# Reshaping a minibinder against a bacterial acetyltransferase

Our target is [ribosomal protein bS18]-alanine N-acetyltransferase from Peptoniphilus.

Target sequence: MKKITRIANKKDVDAIYEIEVENFEFPWSKNSIENAIVKDDLQDIIITEVDRKIVGYISYMIVFDEIHIANVAVKSEFRGQKISLDLFDFLTKMADEKKLKITLEVEEKNKIAFNLYRKYNFKILGKRNDYYGIDRDAYIMWRE

Starting minibinder: FEPLPGKEGRNLNIAVRAVLRRLSGDARERFVEAAERVYELFRTTPPDDPALQAEMQRLVAFGQRLAQ

The structures and binding effects we discuss may be plausible, but all are computed and none is measured.

## 1. R10I, V19F and D48K

We begin with three binder substitutions: R10I and V19F in helix 1, and D48K in a loop. R10 hydrogen-bonds to the backbone of target A70, V19 rests against target F64, and D48 hydrogen-bonds to target N31 and N35.

Predicted affinity is far lower. The calculation cannot place this binder reliably, so we have no new contacts to interpret. The starting design remains our parent sequence, the best so far, on which we build.

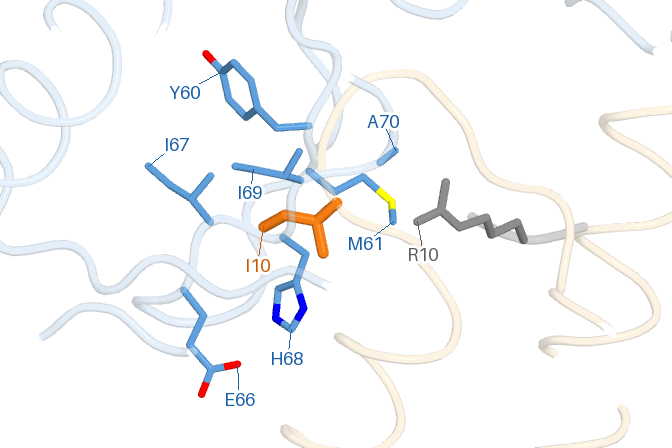
R10I overlaid on the parent's pose near target H68, I69 and A70, with the old side chain gray, the new one orange and target residues blue. Dashes in these pictures mark polar contacts in a single prediction; the discussion ignores those that don't recur across predictions.

## 2. Q53S

Now we move to binder helix 3, where Q53S shortens a glutamine lying against target N35.

This substitution is predicted to strengthen binding, and we carry it forward. Serine hydrogen-bonds to target D40, while binder Q57 gains a bond to the backbone of target D41. A better hold on this acidic loop probably outweighs some lost packing against target M61 and L42.

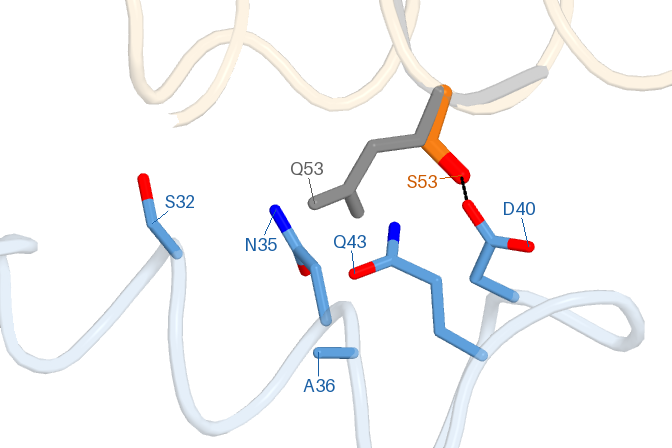
Q53S beside target N35, D40 and Q43.

## 3. S53Y

What happens with a ring at the same position? S53Y replaces the serine bonded to target D40.

Predicted affinity is about the same, so serine stays. Tyrosine bonds to the backbone of target K39 and touches target Q43, although binder Q57 loses its bond to target D41. Hydrogen bonding to this loop may matter more here than size.

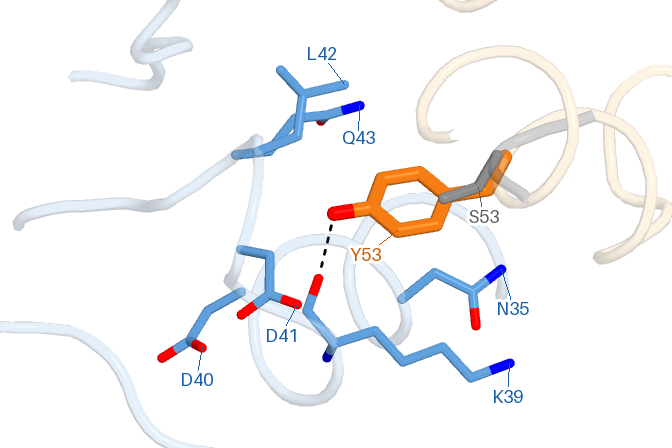
S53Y with target K39, D40 and Q43.

## 4. R17Q, V19L and D48A

This design combines R17Q, V19L and D48A. Binder R17 forms a salt bridge with target E105 but sits near the like-charged target R128. Binder V19 touches target F64, and binder D48 hydrogen-bonds to target N31.

The calculation disfavors the combination. Leucine still reaches F64, but glutamine finds no lasting partner and alanine only grazes the surface. Lost polar contacts are a plausible cause, though we cannot separate the three effects.

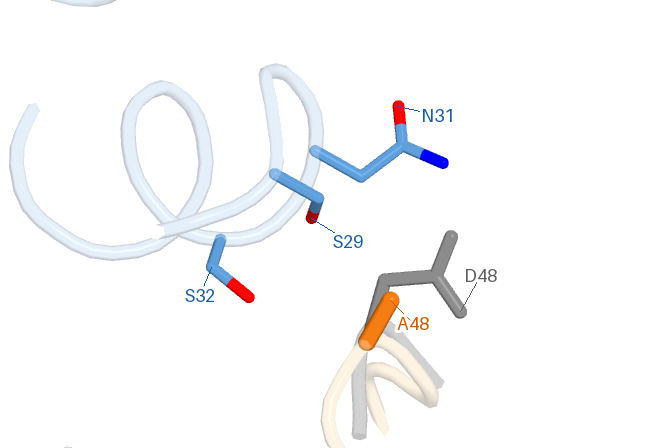
D48A near target S29, N31 and S32.

## 5. A18F

On binder helix 1, A18F enlarges an alanine that sits against target V63.

The substitution is expected to hurt. Phenylalanine reaches target V63, E66 and H68, yet binder R21 loses its packing against target W142. The ring may be crowding its neighbor, a reminder that added contacts can cost existing ones.

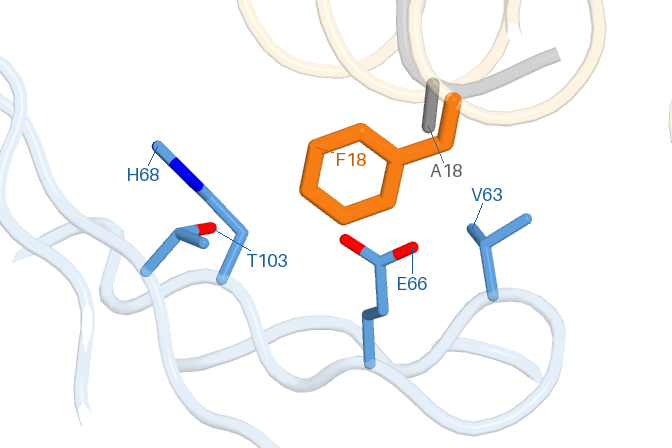
A18F among target V63, E66 and H68.

## 6. A67N

Near the end of binder helix 3, A67N puts an amide where alanine touches target F64.

The modelled interface is essentially unchanged, and we keep alanine. Asparagine meets the same ring without adding a hydrogen bond to the target, so its polar group apparently contributes little.

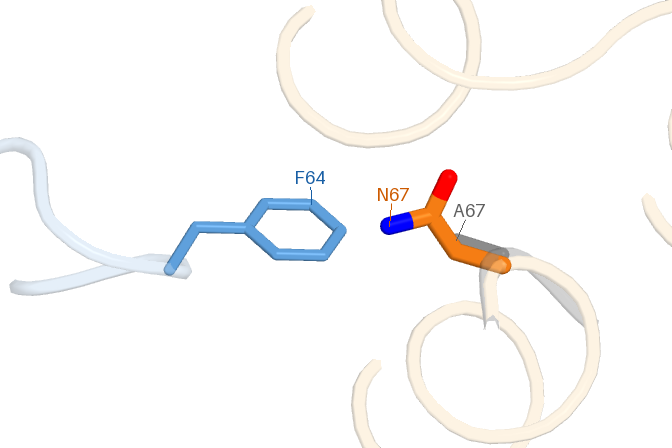
A67N next to target F64.

## 7. Q57R

Next comes Q57R. This helix 3 glutamine hydrogen-bonds to the backbone of target K39 and D41 and lies against target D40 and L42.

Predicted affinity holds roughly level, and the parent sequence stands. Arginine retains only the D40 packing, and binder D48 and S53 also lose hydrogen bonds. Perhaps positive charge near an acidic loop compensates, along with new contacts from binder E8 to target W28 and S29.

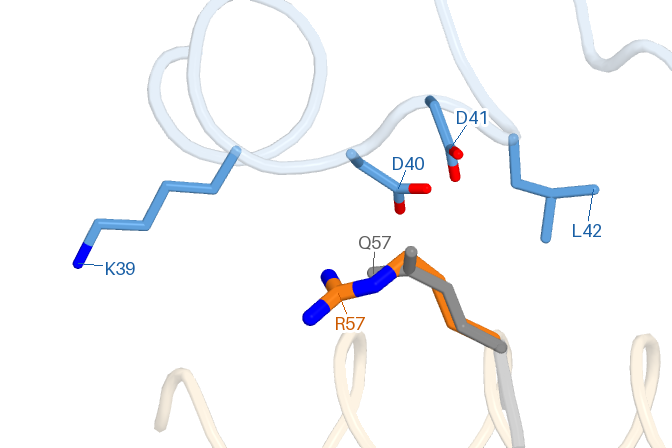
Q57R at the target segment from K39 to L42.

## 8. R17Q, A18L and R22H

Back on helix 1, we have R17Q, A18L and R22H. Binder R17 pairs with target E105, and A18 touches target V63. Binder R22 lies on target F64 while forming salt bridges with target D65 and E66.

Together they are predicted to weaken binding. Glutamine has no stable contact, leucine adds packing against E66, and histidine keeps only F64. The missing salt bridges may be responsible, and once again a larger residue 18 accompanies the loss of contact between binder R21 and target W142.

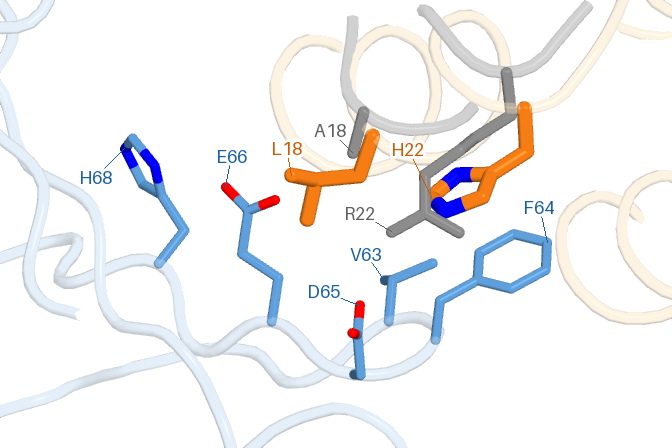
A18L and R22H facing target V63, F64, D65 and E66.

## 9. Q57W

With Q57W, a large aromatic replaces the binder glutamine that bonds to the backbone of target K39 and D41.

The modelled interface deteriorates. Tryptophan leans on target D41 and L42 but makes neither bond. It also lacks the charge that may have compensated in arginine's case, and extra packing along helix 1 seems insufficient.

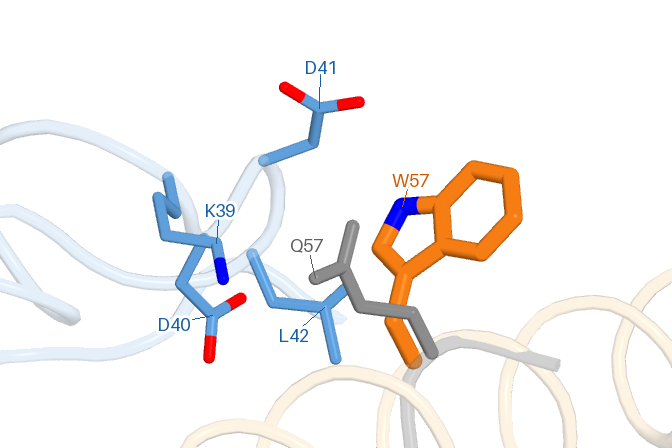
Q57W beside target K39, D41 and L42.

## 10. P3R

Now consider P3R, in the binder's opening loop, where proline has no persistent contact with the target.

The calculation favors this substitution, so it joins the parent sequence. Arginine has no persistent partner either, and the only gain is binder A18 touching target H68. The contacts do not really explain this result.

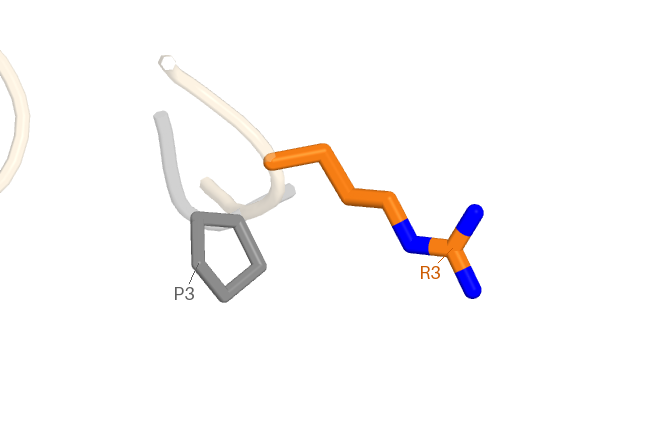
P3R, with no target residue close enough to be drawn.

## 11. Q57M

Q57M exchanges the binder's glutamine for a nonpolar side chain of similar length. The glutamine packs against target D40, D41 and L42, besides bonding to that loop's backbone.

Predicted affinity is lower. Methionine preserves the packing and loses the hydrogen bonds, with no contact changes elsewhere. This is our cleanest suggestion that polarity matters at position 57.

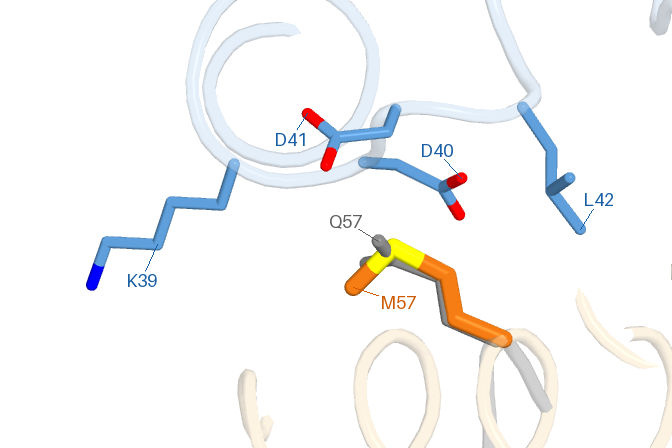
Q57M with target K39, D40, D41 and L42.

## 12. K7R, N11L and S24P

Here K7R, N11L and S24P arrive together. On binder helix 1, K7 forms a salt bridge with target E20 and touches target F24 and W28, while N11 bonds to target Q43 and touches target M61. Binder S24, in a loop, has no regular partner.

The modelled interface improves, and all three substitutions go forward. Arginine keeps the salt bridge and lies against target W28 and N71. Leucine gives up the hydrogen bond but stays on M61, joined by binder A15, while proline makes no lasting contact. A more hydrophobic setting may suit M61, but we cannot credit any one substitution.

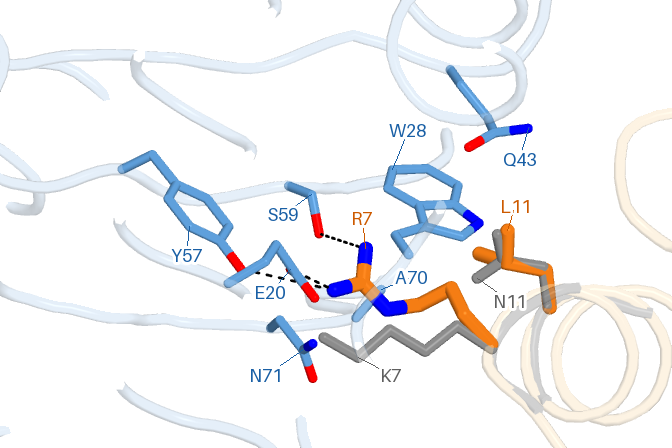
K7R and N11L near target E20, W28, Q43 and N71.

## 13. R7S, M56I and Q57S

This design carries R7S, M56I and Q57S. Binder R7 pairs with target E20, M56 touches target M61, and Q57 bonds to the backbone of target K39 and D41.

The set is predicted to weaken binding greatly. S7 still contacts target W28 but loses the salt bridge, I56 stays on M61, and S57 bonds only to target D40. The serines are probably too short to reach the former partners, although their separate costs are unknown.

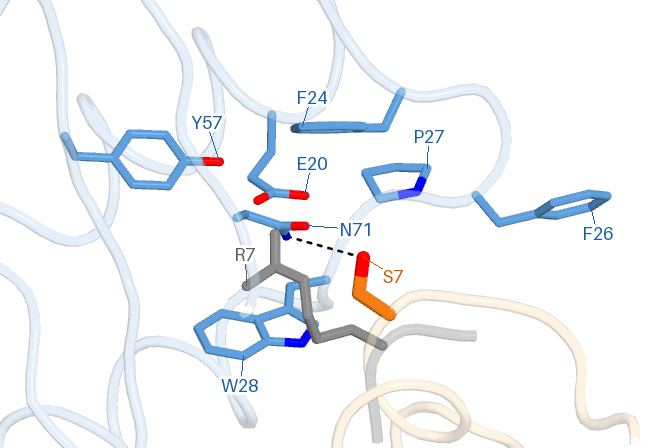
R7S with target E20, W28 and N71.

## 14. R7M, E8Y and R21Y

R7M, E8Y and R21Y each replace a charged residue on binder helix 1. R7 pairs with target E20, E8 hydrogen-bonds to target W28 and S32, and R21 pairs with target E66 while resting on target W142.

The calculation strongly disfavors this design. Methionine keeps only W28, Y8 bonds to target N35 and Q43, and Y21 has no settled contact. Binder R10 also loses its salt bridge to target E105. The new hydrogen bonds apparently cannot repay the lost charge pairs.

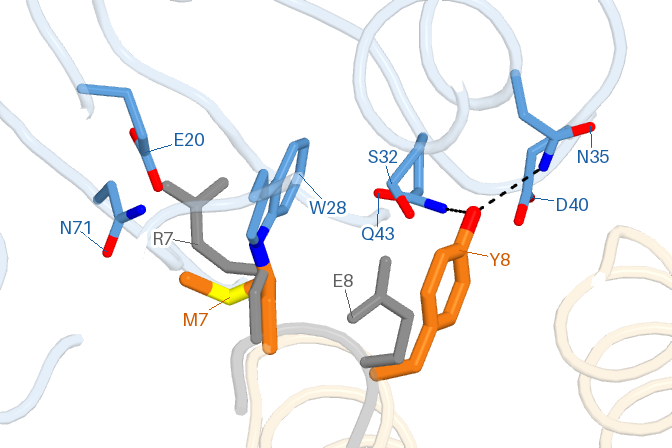
R7M and E8Y among target E20, W28, S32, N35 and Q43.

## 15. R22F

R22F places a ring where the binder's arginine lies on target F64 and pairs with target D65 and E66.

Predicted affinity comes out lower. Phenylalanine packs against F64 and E66 but cannot form salt bridges. As with the earlier histidine, keeping the aromatic contact seems inadequate beside two acidic residues.

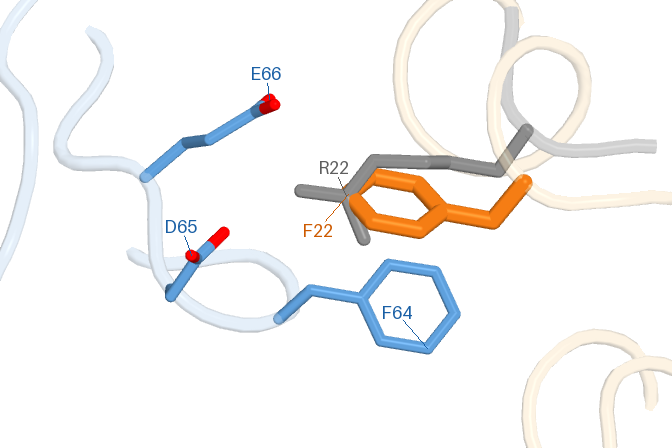
R22F facing target F64, D65 and E66.

## 16. R21M, D48E and M56Y

Now take R21M, D48E and M56Y. Binder R21 engages target E66 and W142, D48 bonds to target N31 and N35, and M56 rests on target M61.

This combination is expected to hurt badly. M21 and E48 merely brush the target. Tyrosine gains bonds to target D40 and Q43, but binder I14 and A15 lose contact with M61. Both the missing polar contacts and the disturbed packing could contribute.

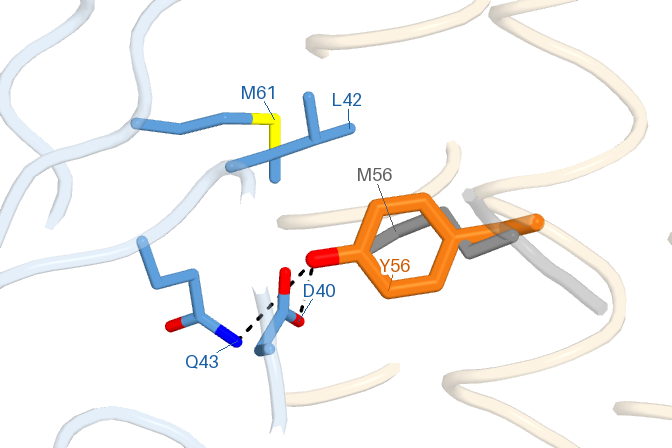
M56Y with target D40, L42, Q43 and M61.

## 17. P47W

P47W replaces a binder loop proline that only skims target S32.

The substitution is predicted to weaken binding, so proline stays. Tryptophan reaches target S29, but binder D48 loses its bond to target N31, and binder I14 and A15 come off target M61. Proline may help hold the loop in a useful shape.

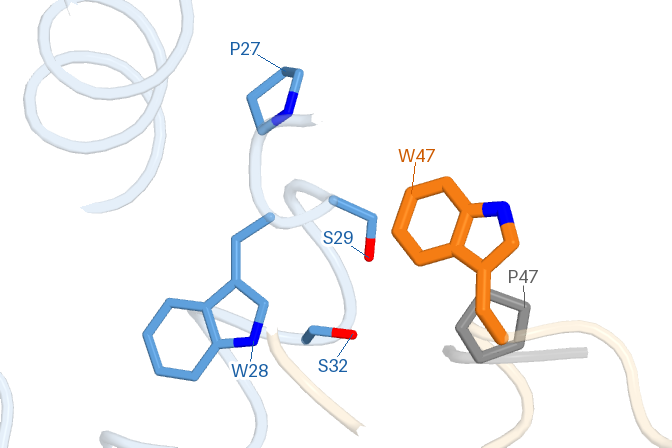
P47W near target W28, S29 and S32.

## What this target wants from a binder

Design 12 is the best overall, carrying P3R, K7R, N11L, S24P and Q53S. Its interface is modelled with confidence, and its predicted affinity is far higher than the starting design's.

Final sequence: FERLPGREGRLLNIAVRAVLRRLPGDARERFVEAAERVYELFRTTPPDDPALSAEMQRLVAFGQRLAQ

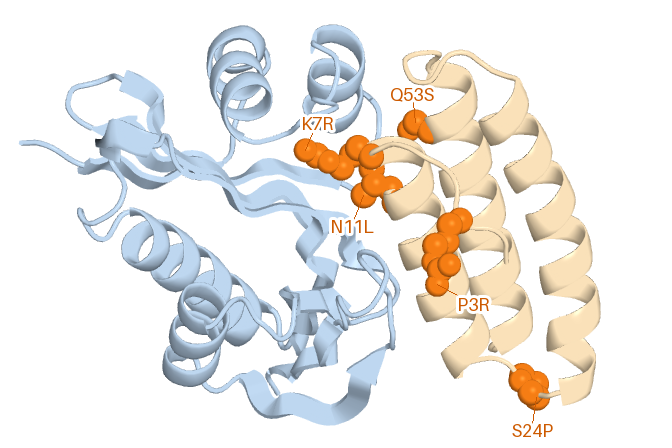
The final complex, with the target pale blue, the binder pale orange and side chains that differ from the start as orange spheres.

The predictions favor positive side chains on binder helix 1 facing the target's acids: R7 at E20, R10 at E105, R21 at E66, and R22 at D65 and E66. Only R22 has support from a lone substitution. They also favor nonpolar packing, with binder L11, I14, A15 and M56 around target M61, and a small residue at binder position 18.

At the target loop from K39 to L42, the calculation prefers hydrogen bonding from binder position 53, through serine or tyrosine, and a long polar residue at 57, either glutamine or arginine. Binder D48 looks worth keeping, although it never changes alone, and R3 is favored for unclear reasons.

Finally, the predictions argue against bulk at binder positions 18 and 47, hydrophobic residues at 57, and trading salt bridges for extra packing.